Fitting a minibinder to a charged face of an eL8/eL30 family protein

How do you grip a surface made largely of long, flexible, charged side chains? This site is rich in lysine and arginine, with acidic residues and a pair of aromatic rings among them. Salt bridges must compete with water, and any polar group that gets buried needs a partner to replace the water it loses.

The target is a ribosomal protein eL8/eL30/eS12/Gadd45 domain-containing protein from Lactobacillaceae. All structures and binding outcomes here come from computation, and none has been measured.

Target sequence: MNQKVKQQTLQFLGLARRAGKLATGEATALAKIRQQEVSVVLLAADVAPATKKKFSDKCRFYHVKLDDSFTRAELSAAIGSSRSVIAVTDAGFARKLSQLLQL

Starting binder, a helical miniprotein of 94 residues: SMLSLLKQILSLLKQMKFEDDDDRKGIKAASNFLGDIIDDVENGGEESEEEIKEDLRHIIVALKAIYKKYKNLDSSIASKAKKAIKLLKEIVSQ

Folding the sequences together gives this model.
Amino acid sequence: MNQKVKQQTLQFLGLARRAGKLATGEATALAKIRQQEVSVVLLAADVAPATKKKFSDKCRFYHVKLDDSFTRAELSAAIGSSRSVIAVTDAGFARKLSQLLQL
Amino acid sequence: SMLSLLKQILSLLKQMKFEDDDDRKGIKAASNFLGDIIDDVENGGEESEEEIKEDLRHIIVALKAIYKKYKNLDSSIASKAKKAIKLLKEIVSQ
């Protein structure tokens, strides 16, 4: 992913956070996936392999698009709190993020 | 036990052989997901029994779709799906 698209995506995540359209943190995101309330999840690229497998398999089963191209540091800076997992709770924001991330 | 039933169910899912690419991907996704649930249970579980049951109910939904599609097309697939559904229901009803 080129740097310009990366920057646009992180800026858009910040907008989604300010609009109240993100559910963040592992437990909250897992609940949203299980409840079929989200279609896009961002997972930090530097999580442990077992965590990555668990989220990848769950997202695939529930038909949730998963992005893992940003580090924890990048995601945390974009949303203003330390998080490894971000679930997008609004269909419009999810659609735009899917386009930016080519999901 | 729950673990023993989950392993039997996983074995049934892995035995289903599909020519349809979407069905093959779907059963593989369910199998990988169930494998992760089994691993969680074996390793002292981060998820509660009720969270696990909720996921298992969604696996039931997926297998019911498979059963409906194949009940008149492939008796081997249909039989395995029906048996997996029965075992899953035993877990979630407890």

The binder meets the target with helix 2, helix 3 and the loop between them. Its A30, F33, I59 and A62 gather around target F61, while its acidic residues face target R34, K53, K54 and K58. Each round makes a change to the template, the best design so far, and is judged against it.

What does E46D, a shorter acid in the binder's loop, do? Predicted affinity stays about the same. Like the glutamate, the aspartate forms a salt bridge with target K54 and sits near the like charge of target E26, so both the attraction and the repulsion remain.

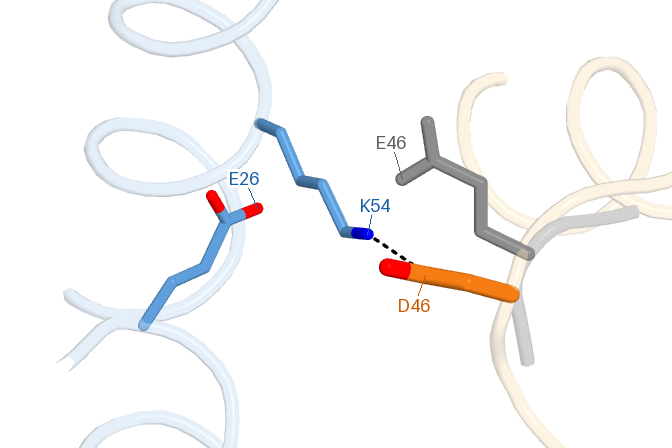
E46D beside target E26 and K54, with the old side chain in gray, the new one in orange and target residues in blue. Only one of the repeated predictions is pictured each time, with dashes for its possible hydrogen bonds; the text follows the consensus of the predictions, so the two can differ.

Does the extra reach of N32Q matter on helix 2? The design ranks about level with the template. The asparagine rests against target D57, whereas the glutamine hydrogen bonds to target R60, apparently an even trade.

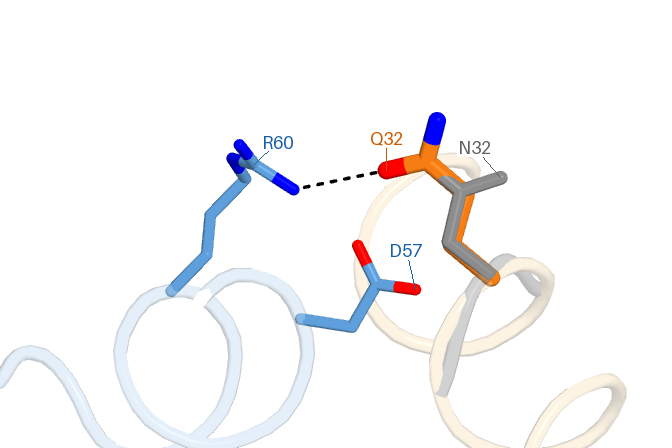
N32Q with target D57 and R60.

What if E46R reverses the charge in the loop? Computed binding hardly moves. The bridge to target K54 and the repulsion from target E26 both go, and the arginine finds no lasting partner. The binder also adopts a different pose, which makes this hard to read as a simple exchange of charges.

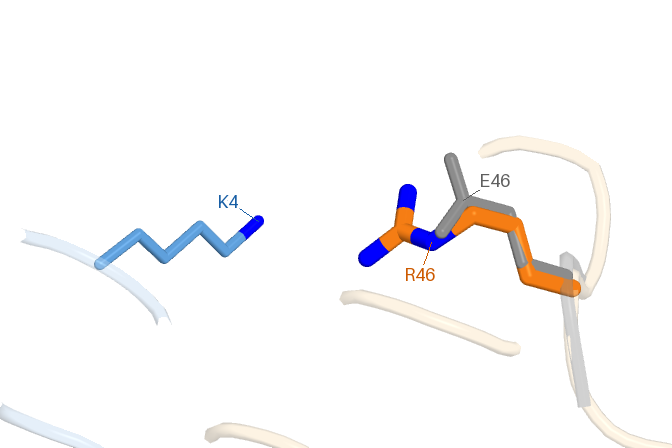
E46R with target K4, the old binder laid onto the new pose.

How does A65K fare, farther along helix 3? It is predicted to bind far more tightly and becomes the template. Neither the alanine nor the lysine makes steady contact with the target, so the contacts do not explain the gain.

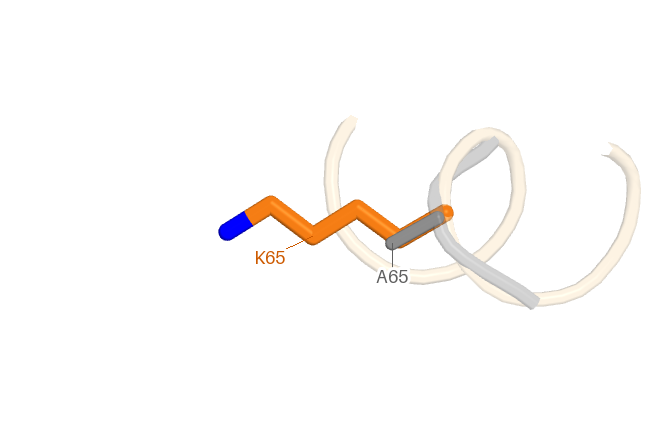
A65K, with no target residue close enough to draw.

Can helix 2 take a large aromatic ring through D36W? Predicted affinity is far lower. The aspartate bridges to target K53 and lies against target D57 despite their like charges. With tryptophan, no reliable pose emerges. The lost charge, the added bulk or both could be responsible.

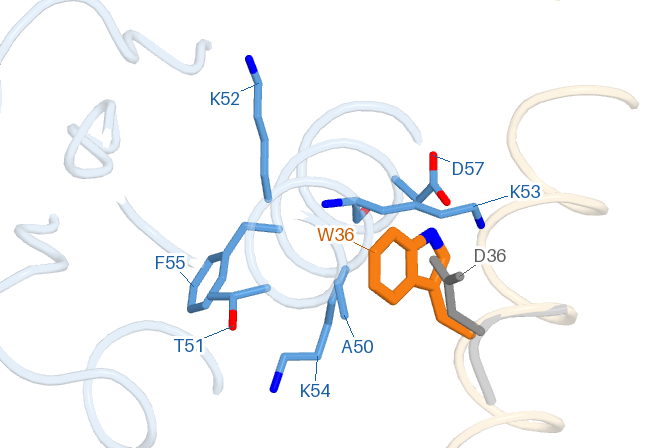
D36W laid onto the earlier design's pose, with nearby target residues including K53, K54 and D57.

What happens when D55N swaps an acid on helix 3 for its neutral amide? The design ranks far worse. The aspartate lies against target R34, forms salt bridges with R34 and K58, and hydrogen bonds to target Y62. The asparagine instead bonds to target K96 in a different pose. Since the two side chains are nearly the same size, the charge probably helps hold the binder in place.

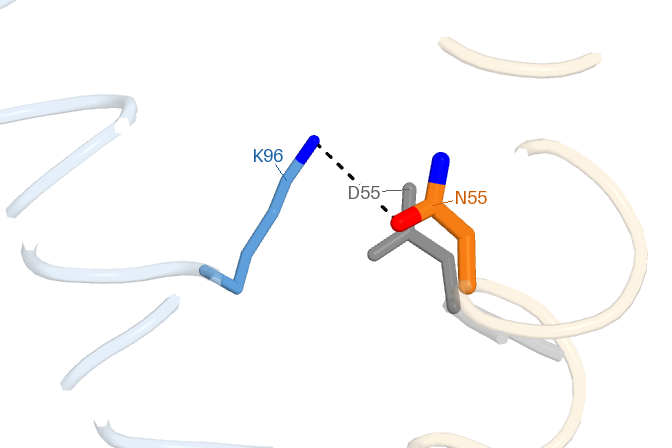
D55N with target K96, the old binder laid onto the new pose.

And H58N, one turn along the same helix? Computed binding goes up, and the change joins the template. The histidine hydrogen bonds to target Q36 and Y62 and packs against F61 and Y62. The asparagine keeps the bond and packing with Y62, lets go of Q36 and F61, and bonds to the backbone of target R34. A backbone partner moves less than a side chain, which may favor this compact amide.

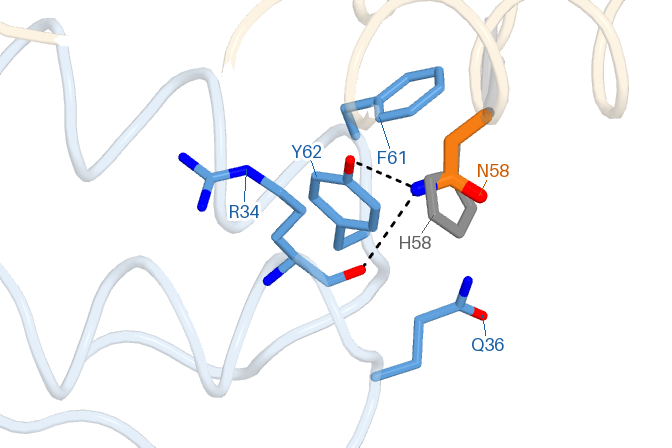
H58N among target R34, Q36, F61 and Y62.

What comes of F33L, which replaces a ring on helix 2 with a branched hydrocarbon? Predicted affinity is higher, so the leucine is carried forward too. The phenylalanine touches target K58, F61 and Y62, and the leucine only K58 and F61. However, binder A29 and N58 now also reach F61, suggesting that the smaller side chain lets its neighbors settle around that ring.

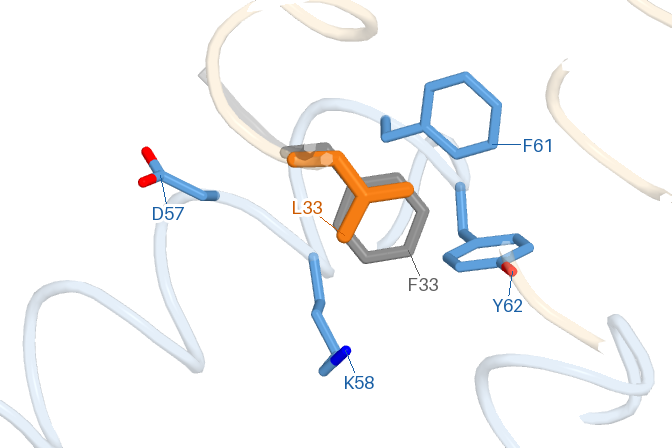
F33L with target D57, K58, F61 and Y62.

Can a broad ring stand in for a charge, as in D55W? This variant is predicted to bind far more weakly. The links to target R34, K58 and Y62 vanish, and the tryptophan lies against target F12, K96 and L100 in another pose. That greasy contact seems a poor substitute for the aspartate's network.

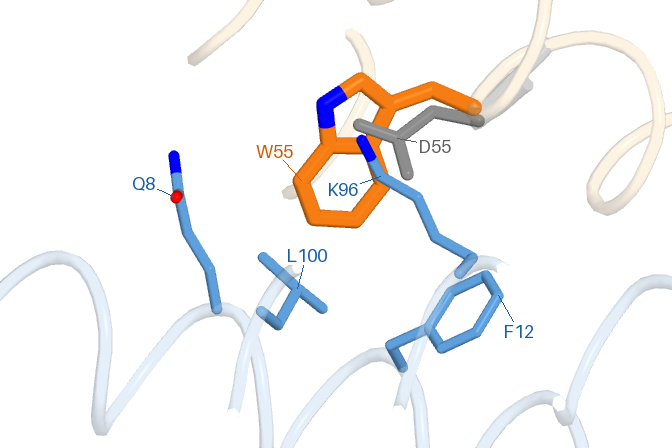
D55W with target Q8, F12, K96 and L100, the old binder laid onto the new pose.

How does L33Q, polar but similar in size, compare? It ranks far worse. The leucine's packing against target K58 and F61 gives way to a complex that cannot be placed with confidence. An amide is probably costly to bury beside the target's ring.

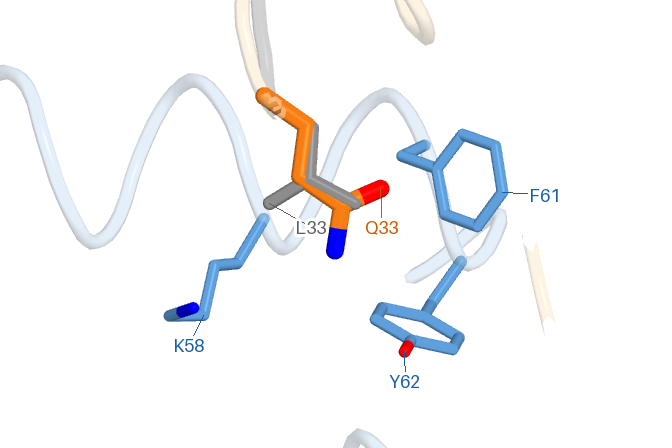
L33Q laid onto the earlier design's pose, with target K58, F61 and Y62.

Does it matter if E54I removes an acid from helix 3? The ranking is essentially unchanged. Both side chains lean on target R34 without a salt bridge, so the charge appears dispensable here. Meanwhile, binder N58 trades the R34 backbone for target Q36, and binder A62 loses touch with target F61.

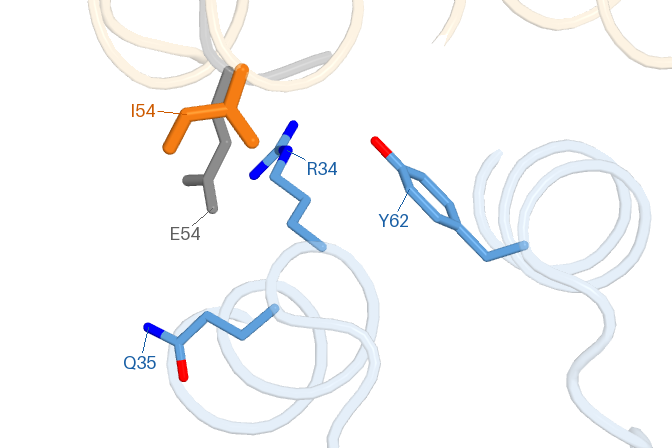
E54I near target R34, Q35 and Y62.

What about a longer amide on helix 3, with D55Q? Computed binding goes down sharply, and no dependable pose is found. Glutamine can hydrogen bond but cannot reproduce the aspartate's salt bridges to target R34 and K58. Every replacement tried here removes the charge, and every one fares much worse.

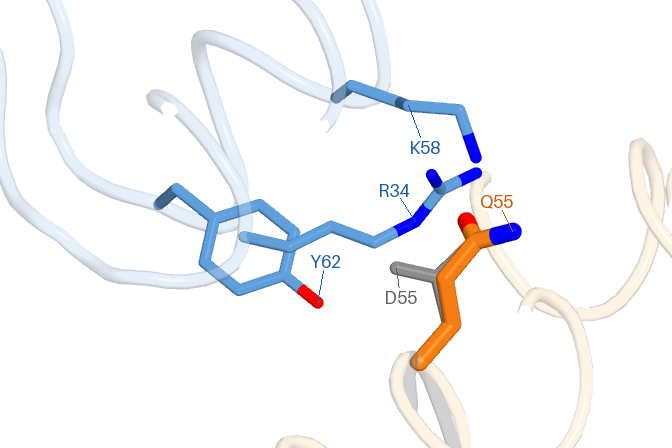
D55Q laid onto the earlier design's pose, with target R34, K58 and Y62.

Does filling out a glycine on helix 2 with G35V have an effect? Predicted affinity holds about steady. Neither residue keeps contact with the target. Binder E47 picks up a salt bridge to target K54, with no clear benefit.

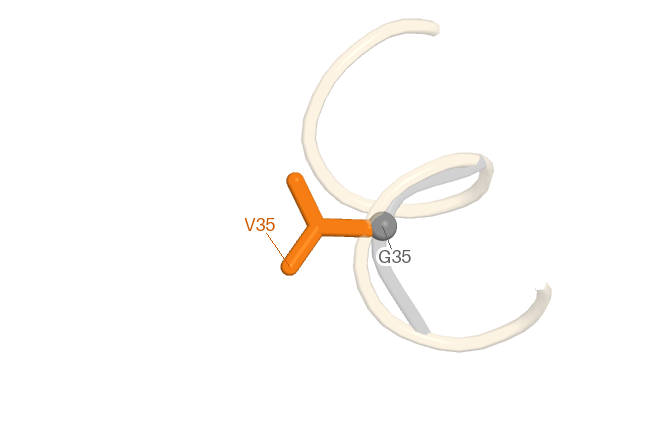
G35V, with no target residue near enough to show.

What if L33E puts an acid next to target K58? The design is predicted to bind far more weakly. The glutamate does bridge to K58 and still touches target F61, but the leucine's packing on K58 is gone, as is binder N58's bond to the target R34 backbone. The salt bridge probably cannot repay the cost of stripping water from a charge here.

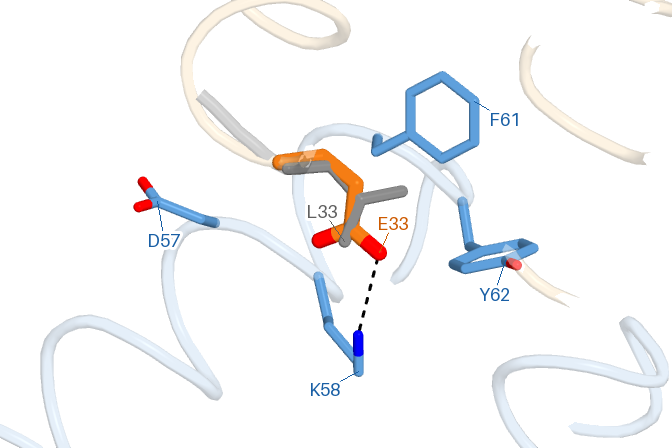
L33E with target D57, K58, F61 and Y62.

How does the loop respond to the shorter acid of E47D? It ranks much like the template. The aspartate keeps the bridges to target R34 and K58 and adds one to target K54, while binder E46 loses its own bridge to K54. In effect, the lysine switches partners.

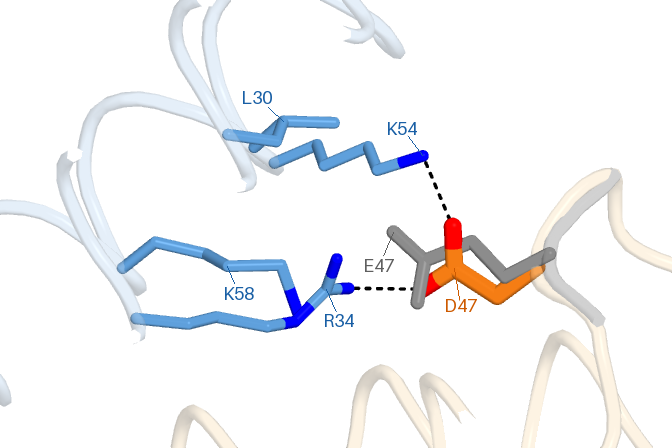
E47D among target L30, R34, K54 and K58.

What does N32E do between two opposite target charges? Computed binding is about the same. The glutamate keeps the asparagine's packing on target D57 and gains a salt bridge to R60, but it also brings like charge close to D57. The two effects may cancel.

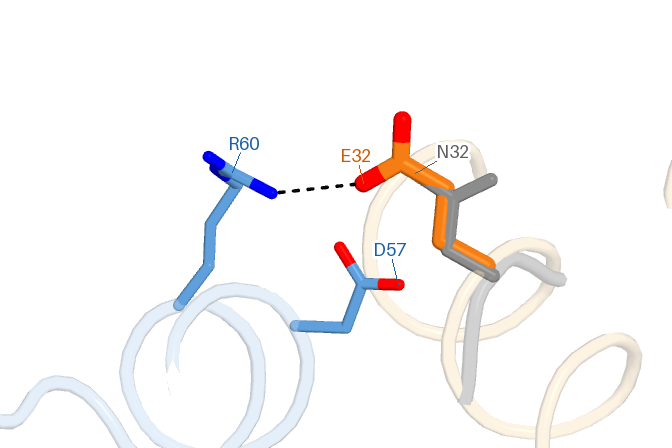
N32E with target D57 and R60.

Does N58F suit a spot on helix 3 beside the target's aromatic pair? Predicted affinity is much lower. The phenylalanine packs against target F61 and Y62 but cannot make the asparagine's hydrogen bonds to Y62 and the R34 backbone, and binder A62 slips off F61. Histidine and asparagine both hydrogen bond here, so packing alone seems insufficient.

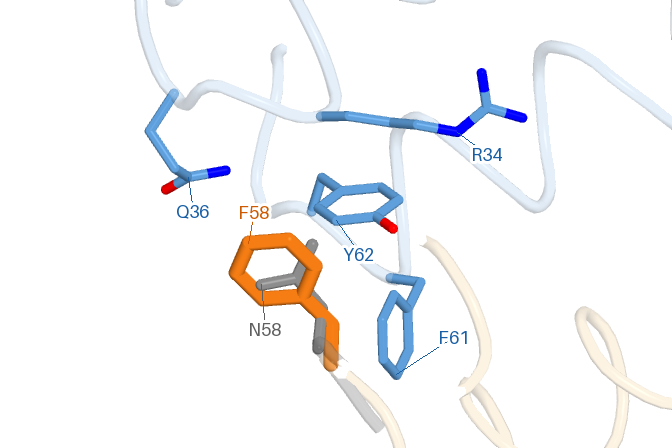
N58F with target R34, Q36, F61 and Y62.

What happens when L33A trims the side chain to a methyl group? The design ranks far worse. The alanine touches target F61 but no longer reaches K58. Binder N58 loses its bond to the target R34 backbone, and binder A62 its contact with F61. Alanine is likely too small to fill the space and support these neighbors.

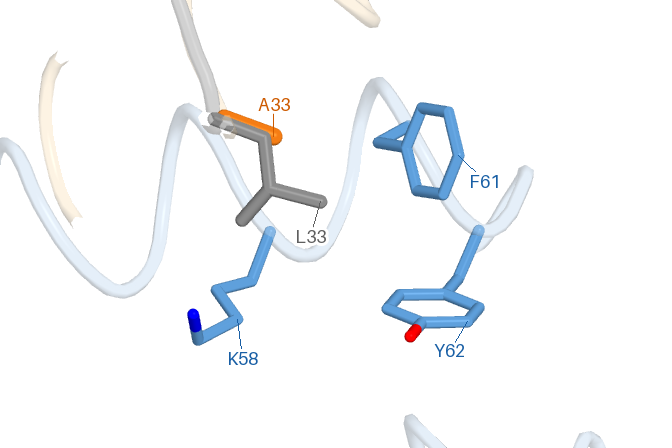
L33A with target K58, F61 and Y62.

The best design overall carries A65K, H58N and F33L. It ranks far better than the start, and its interface is predicted with confidence.

Final sequence: SMLSLLKQILSLLKQMKFEDDDDRKGIKAASNLLGDIIDDVENGGEESEEEIKEDLRNIIVALKKIYKKYKNLDSSIASKAKKAIKLLKEIVSQ

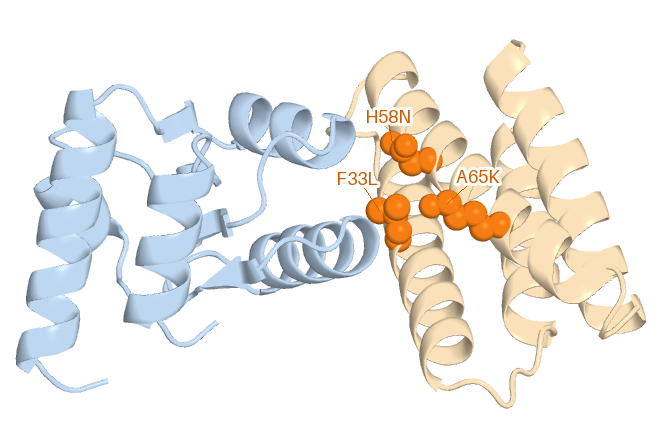
The final complex, with the target in pale blue, the binder in pale orange and the side chains that differ from the start as orange spheres.

So what does this target want? The predictions favor a nonpolar patch around target F61, built from binder A29, A30, L33, I59 and A62. Position 33 does best with a medium-sized hydrophobic side chain: leucine beats phenylalanine, while alanine, glutamine and glutamate are to be avoided. Beside that patch, binder position 58 favors a small amide that can hydrogen bond to target Y62 and the R34 backbone, and fares poorly with a purely nonpolar ring.

Among the charges, the predictions favor keeping binder D55 against target R34 and K58, avoiding neutral amides or tryptophan in its place, and keeping D36 beside target K53 over a bulky ring. Lysine is favored at binder position 65, for reasons the contacts leave open. Binder positions 32, 35, 46, 47 and 54 tolerate the changes tried, and a new salt bridge at these edges does not by itself raise predicted affinity.